Nanobody mutations at the surface of a CARD domain-containing protein

The surface this nanobody covers is made of helices and the short loops adjoining them, with exposed backbone lying among acidic and basic side chains. It belongs to a CARD domain-containing protein from Euacanthomorphacea, and the sequence shown may be just one domain of that protein.

Target sequence: TAQEKLFQVRSSFVDKVSDPVLNKLLDELLHCGVLTDSENEVLRAKPRADKARELIDTVRKKGVDASTELIKVLKANDPYCCRELGLC

Starting nanobody: EVQLVESGGGVVQPGGSLRLSCVASRISESPSNYAWYRQTPGNQRDWLATIRRLGKKYYADSVKGRFTVSRDNAKNTVYLQMNSLRPEDTALYYCRDGKREYWGQGTLVTVSS

The two are predicted to dock like this:
């Protein structure tokens, strides 16, 4: 499942995803409602590595559809990173 | 100013069903994505479902298969059909316009025998 894939690549995601890409992911996930305004505000304030860690964990724990959406928006915003992680 | 009014909550037995409605009023722009959330005392709002402008639907795993989101754009209304209700579904339910930071009063759902 998408949530299992996110768990498998968690460490690499934290290591590799840039802060500008993370902020784009936050915007997209807020706009589709997967993240609340509170979650988005808390995450946006964190340093890059903590932001990545908490984003992937928050989304993964919401389930398959939320996890699929994270992968889709990652692909749209950083297709190279998406492929390097093995998610595309 | 956009106001969201949730309705349709009530008391229901386990295994029962309810249909919630959310009417968006005072809209000055095109319809956007809508999402349903619920909140229990002392906790943050939990995301349940999203329906996009063109009808694509996403669900939290906790409700997938039991809840169905739908929309009627002519009425500016979003629905949440809740089936196979359980006591843990007891909460205050909110809808939200995904492009704006507005919360309504919510509608209370109580699932108890």
């Amino acid at each position: 499942t998408a949530q299992e894939k996110l768990f498998q690549v968690r460490s690499s995601f934290v290591d590799k995803v840039s802060d500008p890409v993370l902020n784009k992911l936050l915007d997209e996930l807020l706009h589709c409602g997967v993240l609340t305004d509170s979650e988005n505000e808390v995450l946006r304030a964190k340093p890059r590595a903590d932001k990545a860690r908490e984003l992937i964990d928050t989304v993964r724990k919401k389930g398959v559809d939320a996890s699929t959406e994270l992968i889709k928006v990652l692909k749209a915003n950083d297709p190279y990173c998406c492929r390097e992680l093995g998610l595309c | 100013e956009v106001q969201l009014v949730e309705s349709g909550g009530g008391v229901v037995q386990p295994g029962g069903s309810l249909r919630l409605s959310c009417v968006a009023s005072r809209i000055s722009e095109s319809p956007s994505n809508y999402a349903w959330y619920r909140q229990t005392p002392g906790n943050q709002r939990d995301w349940l479902a999203t329906i996009r402008r063109l009808g694509k639907k996403y669900y939290a795993d906790s409700v997938k298969g039991r809840f169905t989101v739908s929309r009627d754009n002519a009425k500016n209304t979003v629905y949440l059909q809740m089936n196979s209700l359980r006591p843990e579904d007891t909460a205050l339910y909110y809808c939200r316009d995904g492009k704006r930071e507005y919360w309504g009063q919510g509608t209370l759902v109580t699932v108890s025998s």

All structures and binding changes described here come from computer prediction, not from laboratory measurement. Residues are numbered sequentially along each chain, without an antibody numbering scheme. Each round makes one mutation in the reference, the best nanobody so far.

1. What does K56E in CDR2 do to the starting nanobody? It is predicted to weaken binding greatly. The binder's Lys56 sits near the target's Lys72, so reversing its charge looks attractive, yet the variant cannot be placed reliably on the target. One possible reason is that glutamate is repelled by the target's nearby Glu69.

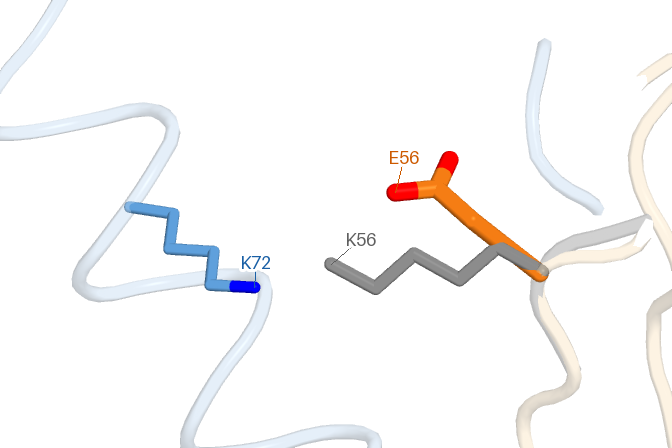
K56E overlaid on the reference beside target Lys72, with the old side chain gray, the new one orange and target residues blue. Here and below, any dashes link polar atoms that lie close in one sampled model; the text goes by what most predictions agree on, which may be fewer bonds.

2. How does G98A in CDR3 fare? It comes out ahead in the prediction and becomes the reference. Glycine only grazes the target's Leu30 and His31, while alanine extends that light contact to Cys32 and Gly33. The added methyl group may fill a little space or steady the loop.

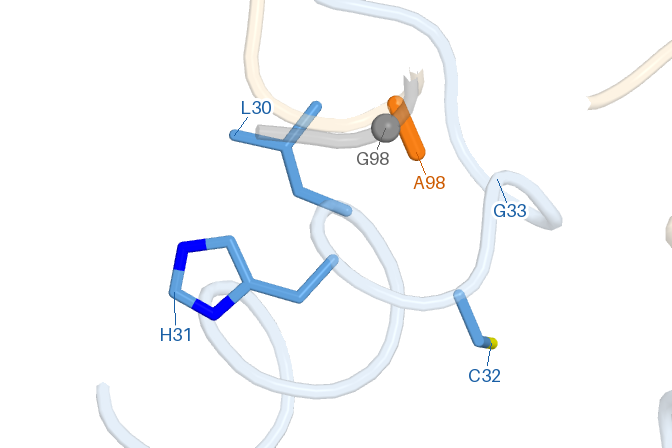
G98A with target Leu30, His31, Cys32 and Gly33.

3. What follows from R53P in CDR2? The mutation is expected to reduce affinity sharply. The binder's Arg53 has no lasting contact with the target, so lost contacts do not explain why the variant finds no dependable binding position. Proline restricts the backbone and may distort the loop.

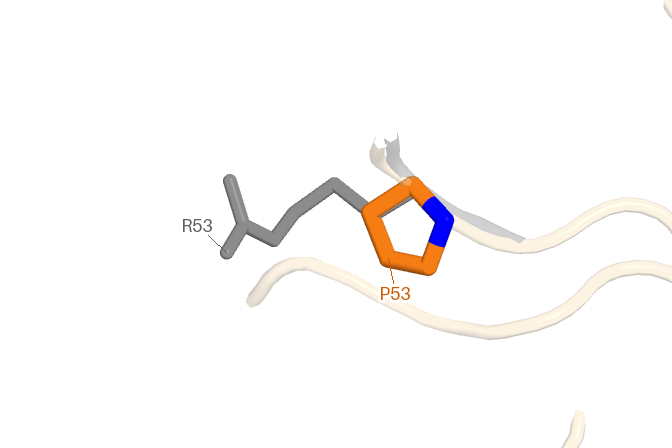
R53P overlaid on the reference, with no target residue close enough to draw.

4. What happens with R96L in CDR3? This variant falls far behind in the prediction. The binder's Arg96 forms a salt bridge with the target's Asp37, and with leucine the model settles on no convincing complex. An uncharged side chain cannot replace that pairing, which suggests that the bridge anchors the nanobody.

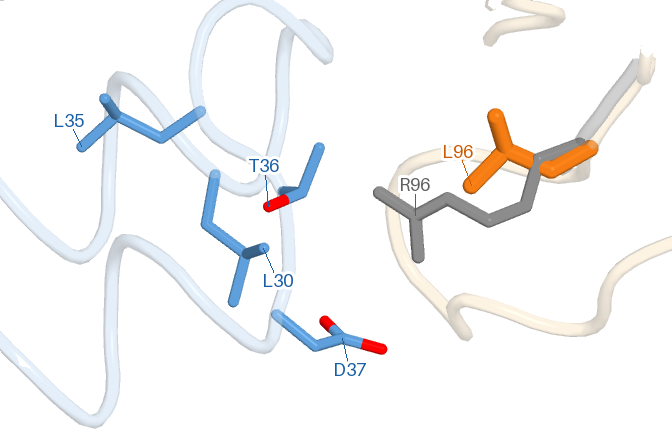
R96L overlaid on the reference, with target Leu30, Leu35, Thr36 and Asp37.

5. How does Y58L in CDR2 compare? It is predicted to strengthen binding greatly, and it joins G98A in the reference. Tyrosine rests against the target's Cys32 and Glu69 and hydrogen-bonds to Glu69. Leucine gives up that bond and lies against Asp65 and Glu69 instead. Its shape probably fits the carbon portions of these acidic residues better than a ring does.

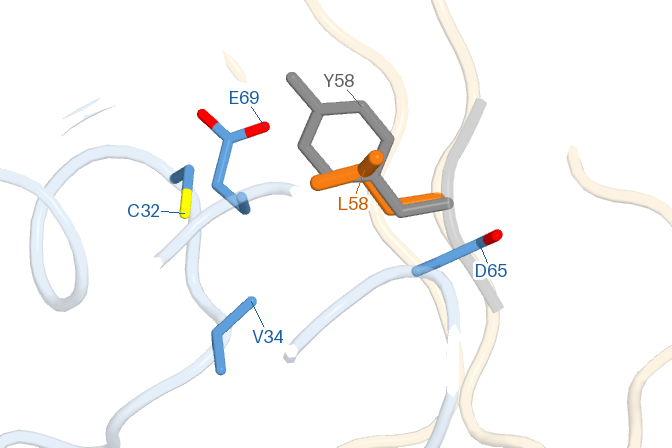
Y58L with target Cys32, Val34, Asp65 and Glu69.

6. What is the effect of T50W in CDR2? A large loss of affinity is expected. The binder's Thr50 sits against the target's Cys32 and hydrogen-bonds to its backbone, whereas the tryptophan variant has no trustworthy placement. Tryptophan lacks the hydroxyl and is probably too bulky for so close an approach.

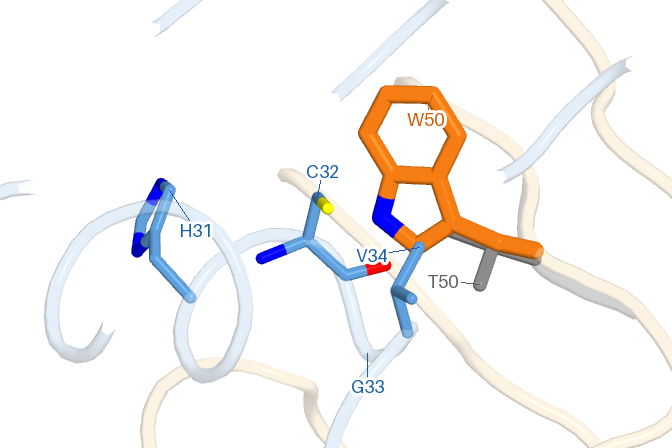
T50W with target His31, Cys32, Gly33 and Val34.

7. Where does Y59F in CDR2 leave the design? Predicted binding is essentially unchanged, so the reference keeps tyrosine. Both residues hydrogen-bond to the target's Asp65 through their own backbone. Removing the side-chain hydroxyl leaves that bond intact, which likely explains the tie.

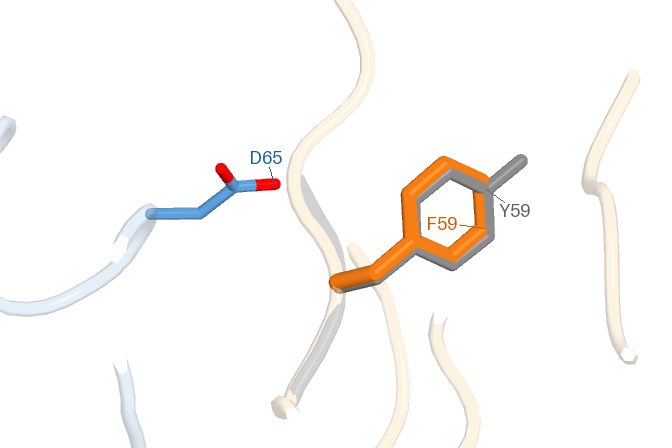
Y59F with target Asp65.

8. What does L58V do in CDR2? It comes out far behind in the prediction. The binder's Leu58 lies against the target's Asp65 and Glu69, but with valine the arrangement of the complex becomes uncertain. Valine is shorter and branches closer to the backbone, so it may fail to reach the same surface.

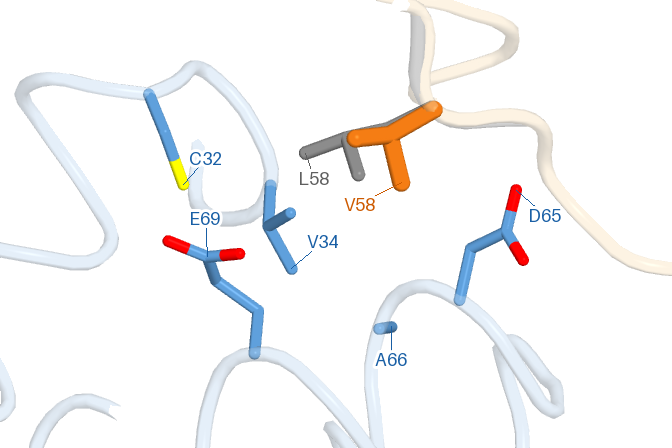
L58V overlaid on the reference, with target Cys32, Val34, Asp65, Ala66 and Glu69.

9. And L58F at the same position? It is predicted to weaken binding. Phenylalanine contacts the target's Cys32 and Glu69, as the original tyrosine does, and gives up leucine's contact with Asp65. With both rings and valine trailing leucine, the position appears to select for shape beyond simple hydrophobicity.

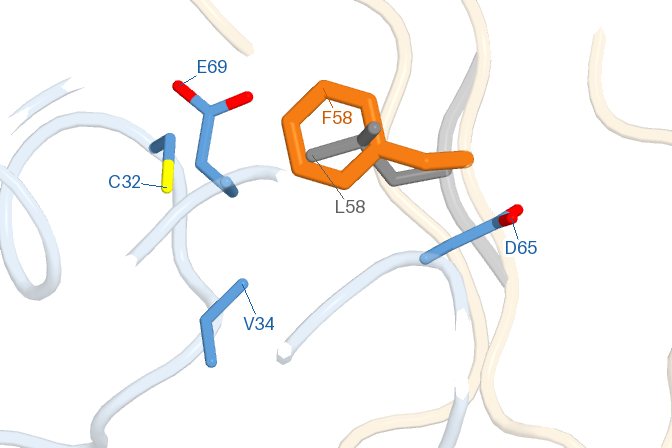
L58F with target Cys32, Val34, Asp65 and Glu69.

10. What comes of E101G in CDR3? It is expected to enhance affinity and is carried forward with G98A/Y58L. The binder's Glu101 presses against the target's Asp37, putting two negative charges together, while glycine makes no persistent contact. Relieving that repulsion probably helps, especially as the binder's Arg96 pairs with the same aspartate.

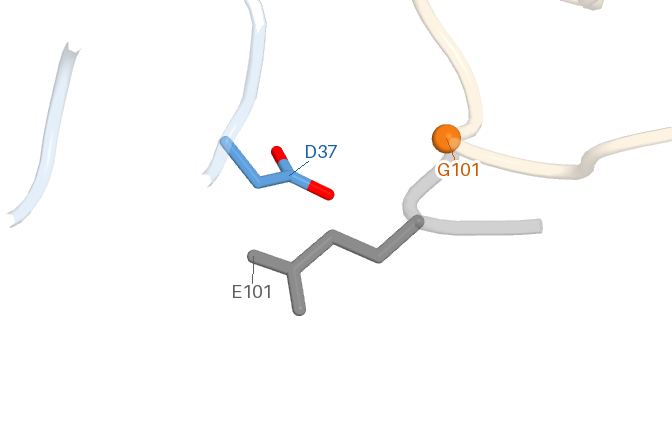
E101G with target Asp37.

11. How does K56T in CDR2 turn out? It finishes level in the prediction, and lysine stays. Threonine removes the positive charge near the target's Lys72 and forms no regular contact of its own. That repulsion therefore seems to cost little, and the result in round 1 more likely reflects adding glutamate than losing lysine.

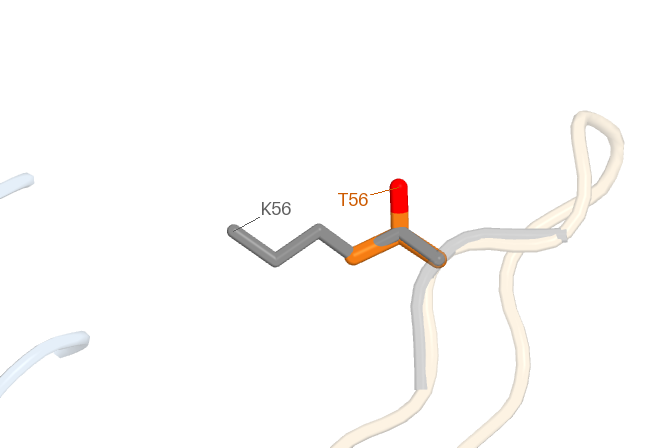
K56T, with no target residue close enough to draw.

12. What does A35H in CDR1 bring? Binding is predicted to weaken substantially. Alanine just brushes the target's Gly33, while histidine lies against both Cys32 and Gly33. Meanwhile, two binder framework residues lose packing contacts, Tyr37 with target Gly33 and Trp47 with target Lys62. The larger side chain seems to wedge the surfaces apart.

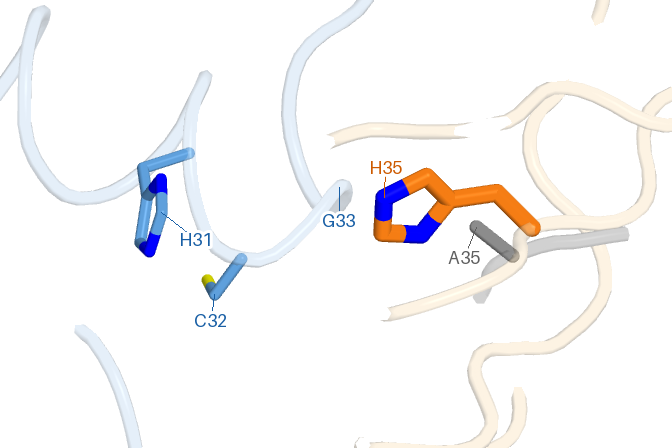
A35H with target His31, Cys32 and Gly33.

13. What is the result of R52A in CDR2? The variant comes out behind in the prediction. The binder's Arg52 forms a salt bridge with the target's Glu69, though it also sits near the positive Lys72. Alanine has neither interaction. The binder's Lys56 takes over the bridge to Glu69, apparently without making up for the change.

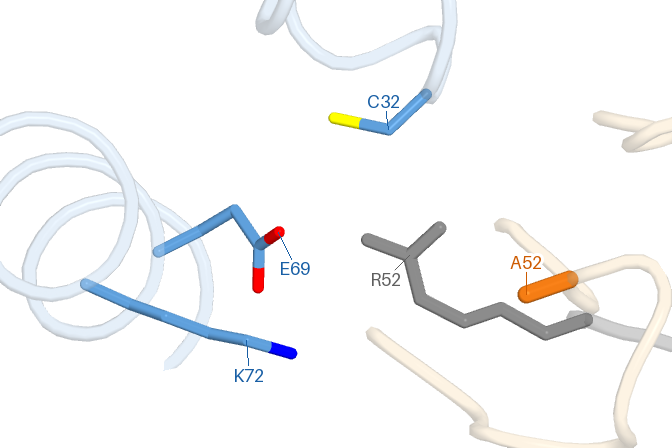
R52A with target Cys32, Glu69 and Lys72.

14. How about R52L at that position? Little change in affinity is expected, and the reference retains arginine. Leucine loses both the bridge to the target's Glu69 and the repulsion from Lys72, and it settles against Cys32. That packing may compensate, so a charge here does not appear essential.

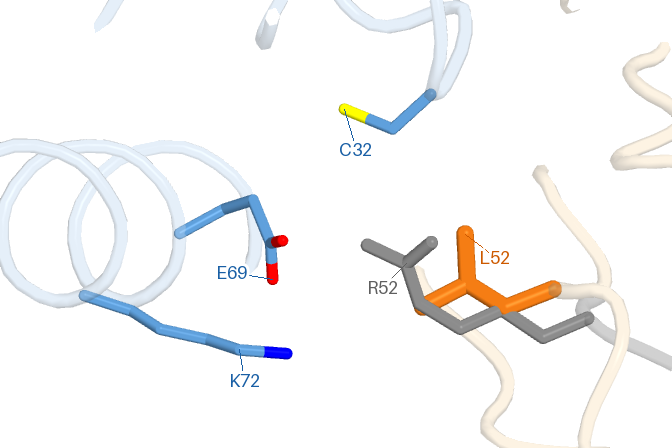
R52L with target Cys32, Glu69 and Lys72.

15. What does R96N do in CDR3? It is predicted to weaken binding severely. The salt bridge to the target's Asp37 disappears, and the shorter, neutral asparagine holds no stable contact with the target. Since a polar and a hydrophobic replacement both fare badly, arginine's charge and reach are probably what matter.

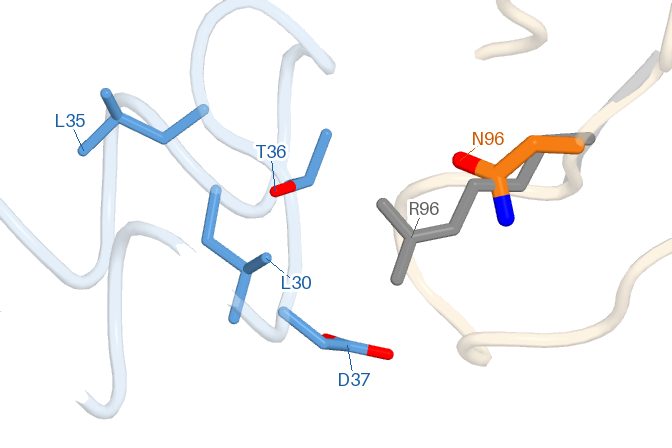
R96N with target Leu30, Leu35, Thr36 and Asp37.

16. How does A35L in CDR1 perform? It lands far behind in the prediction. Leucine presses on the target's Gly33, which alanine only skims. Elsewhere, binder Asn33 gains a hydrogen bond to target His31, and binder Leu58 and Lys64 gain packing against target Cys32 and Asp65, respectively. However, the same two framework contacts vanish as in round 12, suggesting that the extra bulk shifts the whole interface.

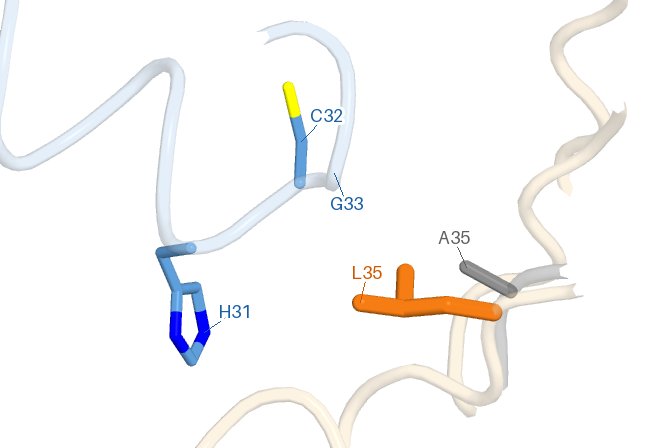
A35L with target His31, Cys32 and Gly33.

17. What changes with R52N in CDR2? Expected affinity stays about the same, so the mutation is not kept. Asparagine has no consistent target contact, but binder Lys56 picks up the bridge to target Glu69, and binder Lys64 gains packing against target Asp65. Because Lys56 also steps in for alanine, the contacts do not fully explain why asparagine fares better.

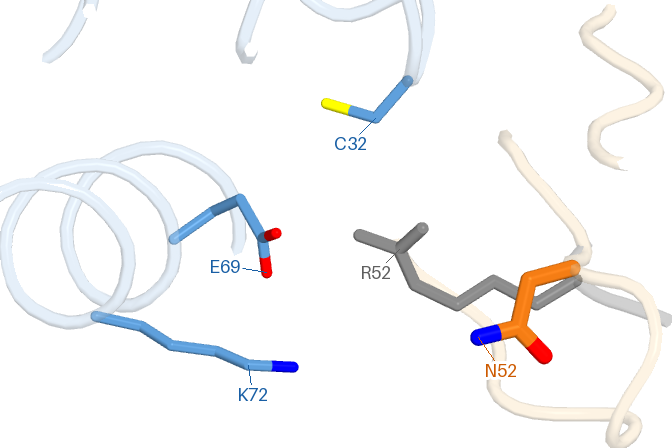
R52N with target Cys32, Glu69 and Lys72.

18. What does A35Y in CDR1 produce? It is expected to reduce affinity greatly. Tyrosine touches much more than alanine does, lying against the target's His31, Cys32 and Gly33 and hydrogen-bonding to the His31 backbone. Yet binder Tyr37 again loses its packing on target Gly33, as does binder Trp47 on target Lys62. Three chemically different replacements share this pattern, which points to size as the problem.

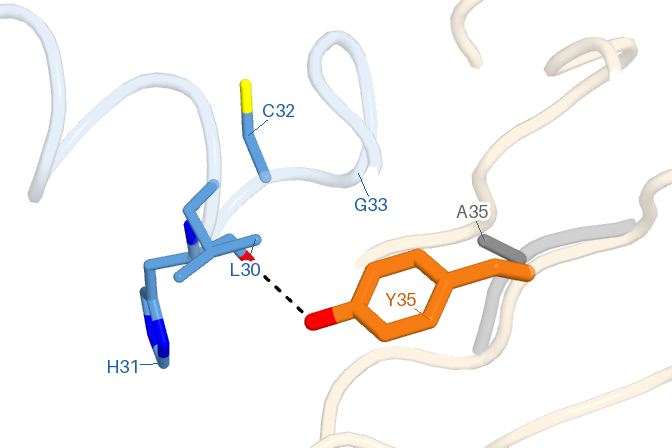
A35Y with target Leu30, His31, Cys32 and Gly33.

The best design overall carries Y58L/G98A/E101G. It comes out far ahead of the starting nanobody in the prediction, and its interface is modelled with confidence.

Final nanobody: EVQLVESGGGVVQPGGSLRLSCVASRISESPSNYAWYRQTPGNQRDWLATIRRLGKKLYADSVKGRFTVSRDNAKNTVYLQMNSLRPEDTALYYCRDAKRGYWGQGTLVTVSS

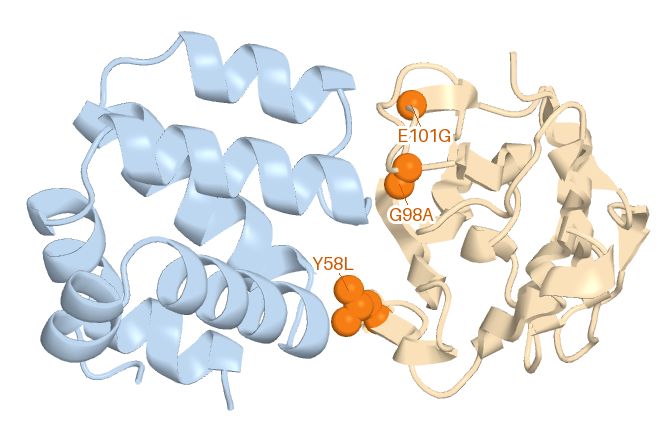
The final complex, with the target pale blue, the binder pale orange and the side chains that differ from the start shown as orange spheres.

The predictions favor a binder that sits close to the target's backbone from His31 to Gly33, where binder Asn33, Thr50 and Tyr37 make hydrogen bonds. Beside them, binder Trp47 covers target Gly33, Val34, Lys62 and Ala66. This close fit appears to need small side chains: alanine at binder positions 35 and 98, and threonine at 50.

Around the target's Asp37, the predictions favor arginine at binder position 96 and glycine over glutamate at 101. Against the target's Asp65 and Glu69, they favor leucine at binder position 58. Binder Asp61 and Lys64, which no round alters, add hydrogen bonds to the target's backbone and a salt bridge to its Asp65, respectively.

Other binder positions are more forgiving. Position 52 accepts arginine, leucine or asparagine, though alanine falls behind. Position 56 accepts lysine or threonine, and 59 accepts tyrosine or phenylalanine. The predictions argue against losing Arg96, adding bulk at 35 or 50, using valine or a ring at 58, and placing proline at 53 or glutamate at 56. Extra contacts bring no predicted benefit in these rounds when they come at the expense of the framework's packing.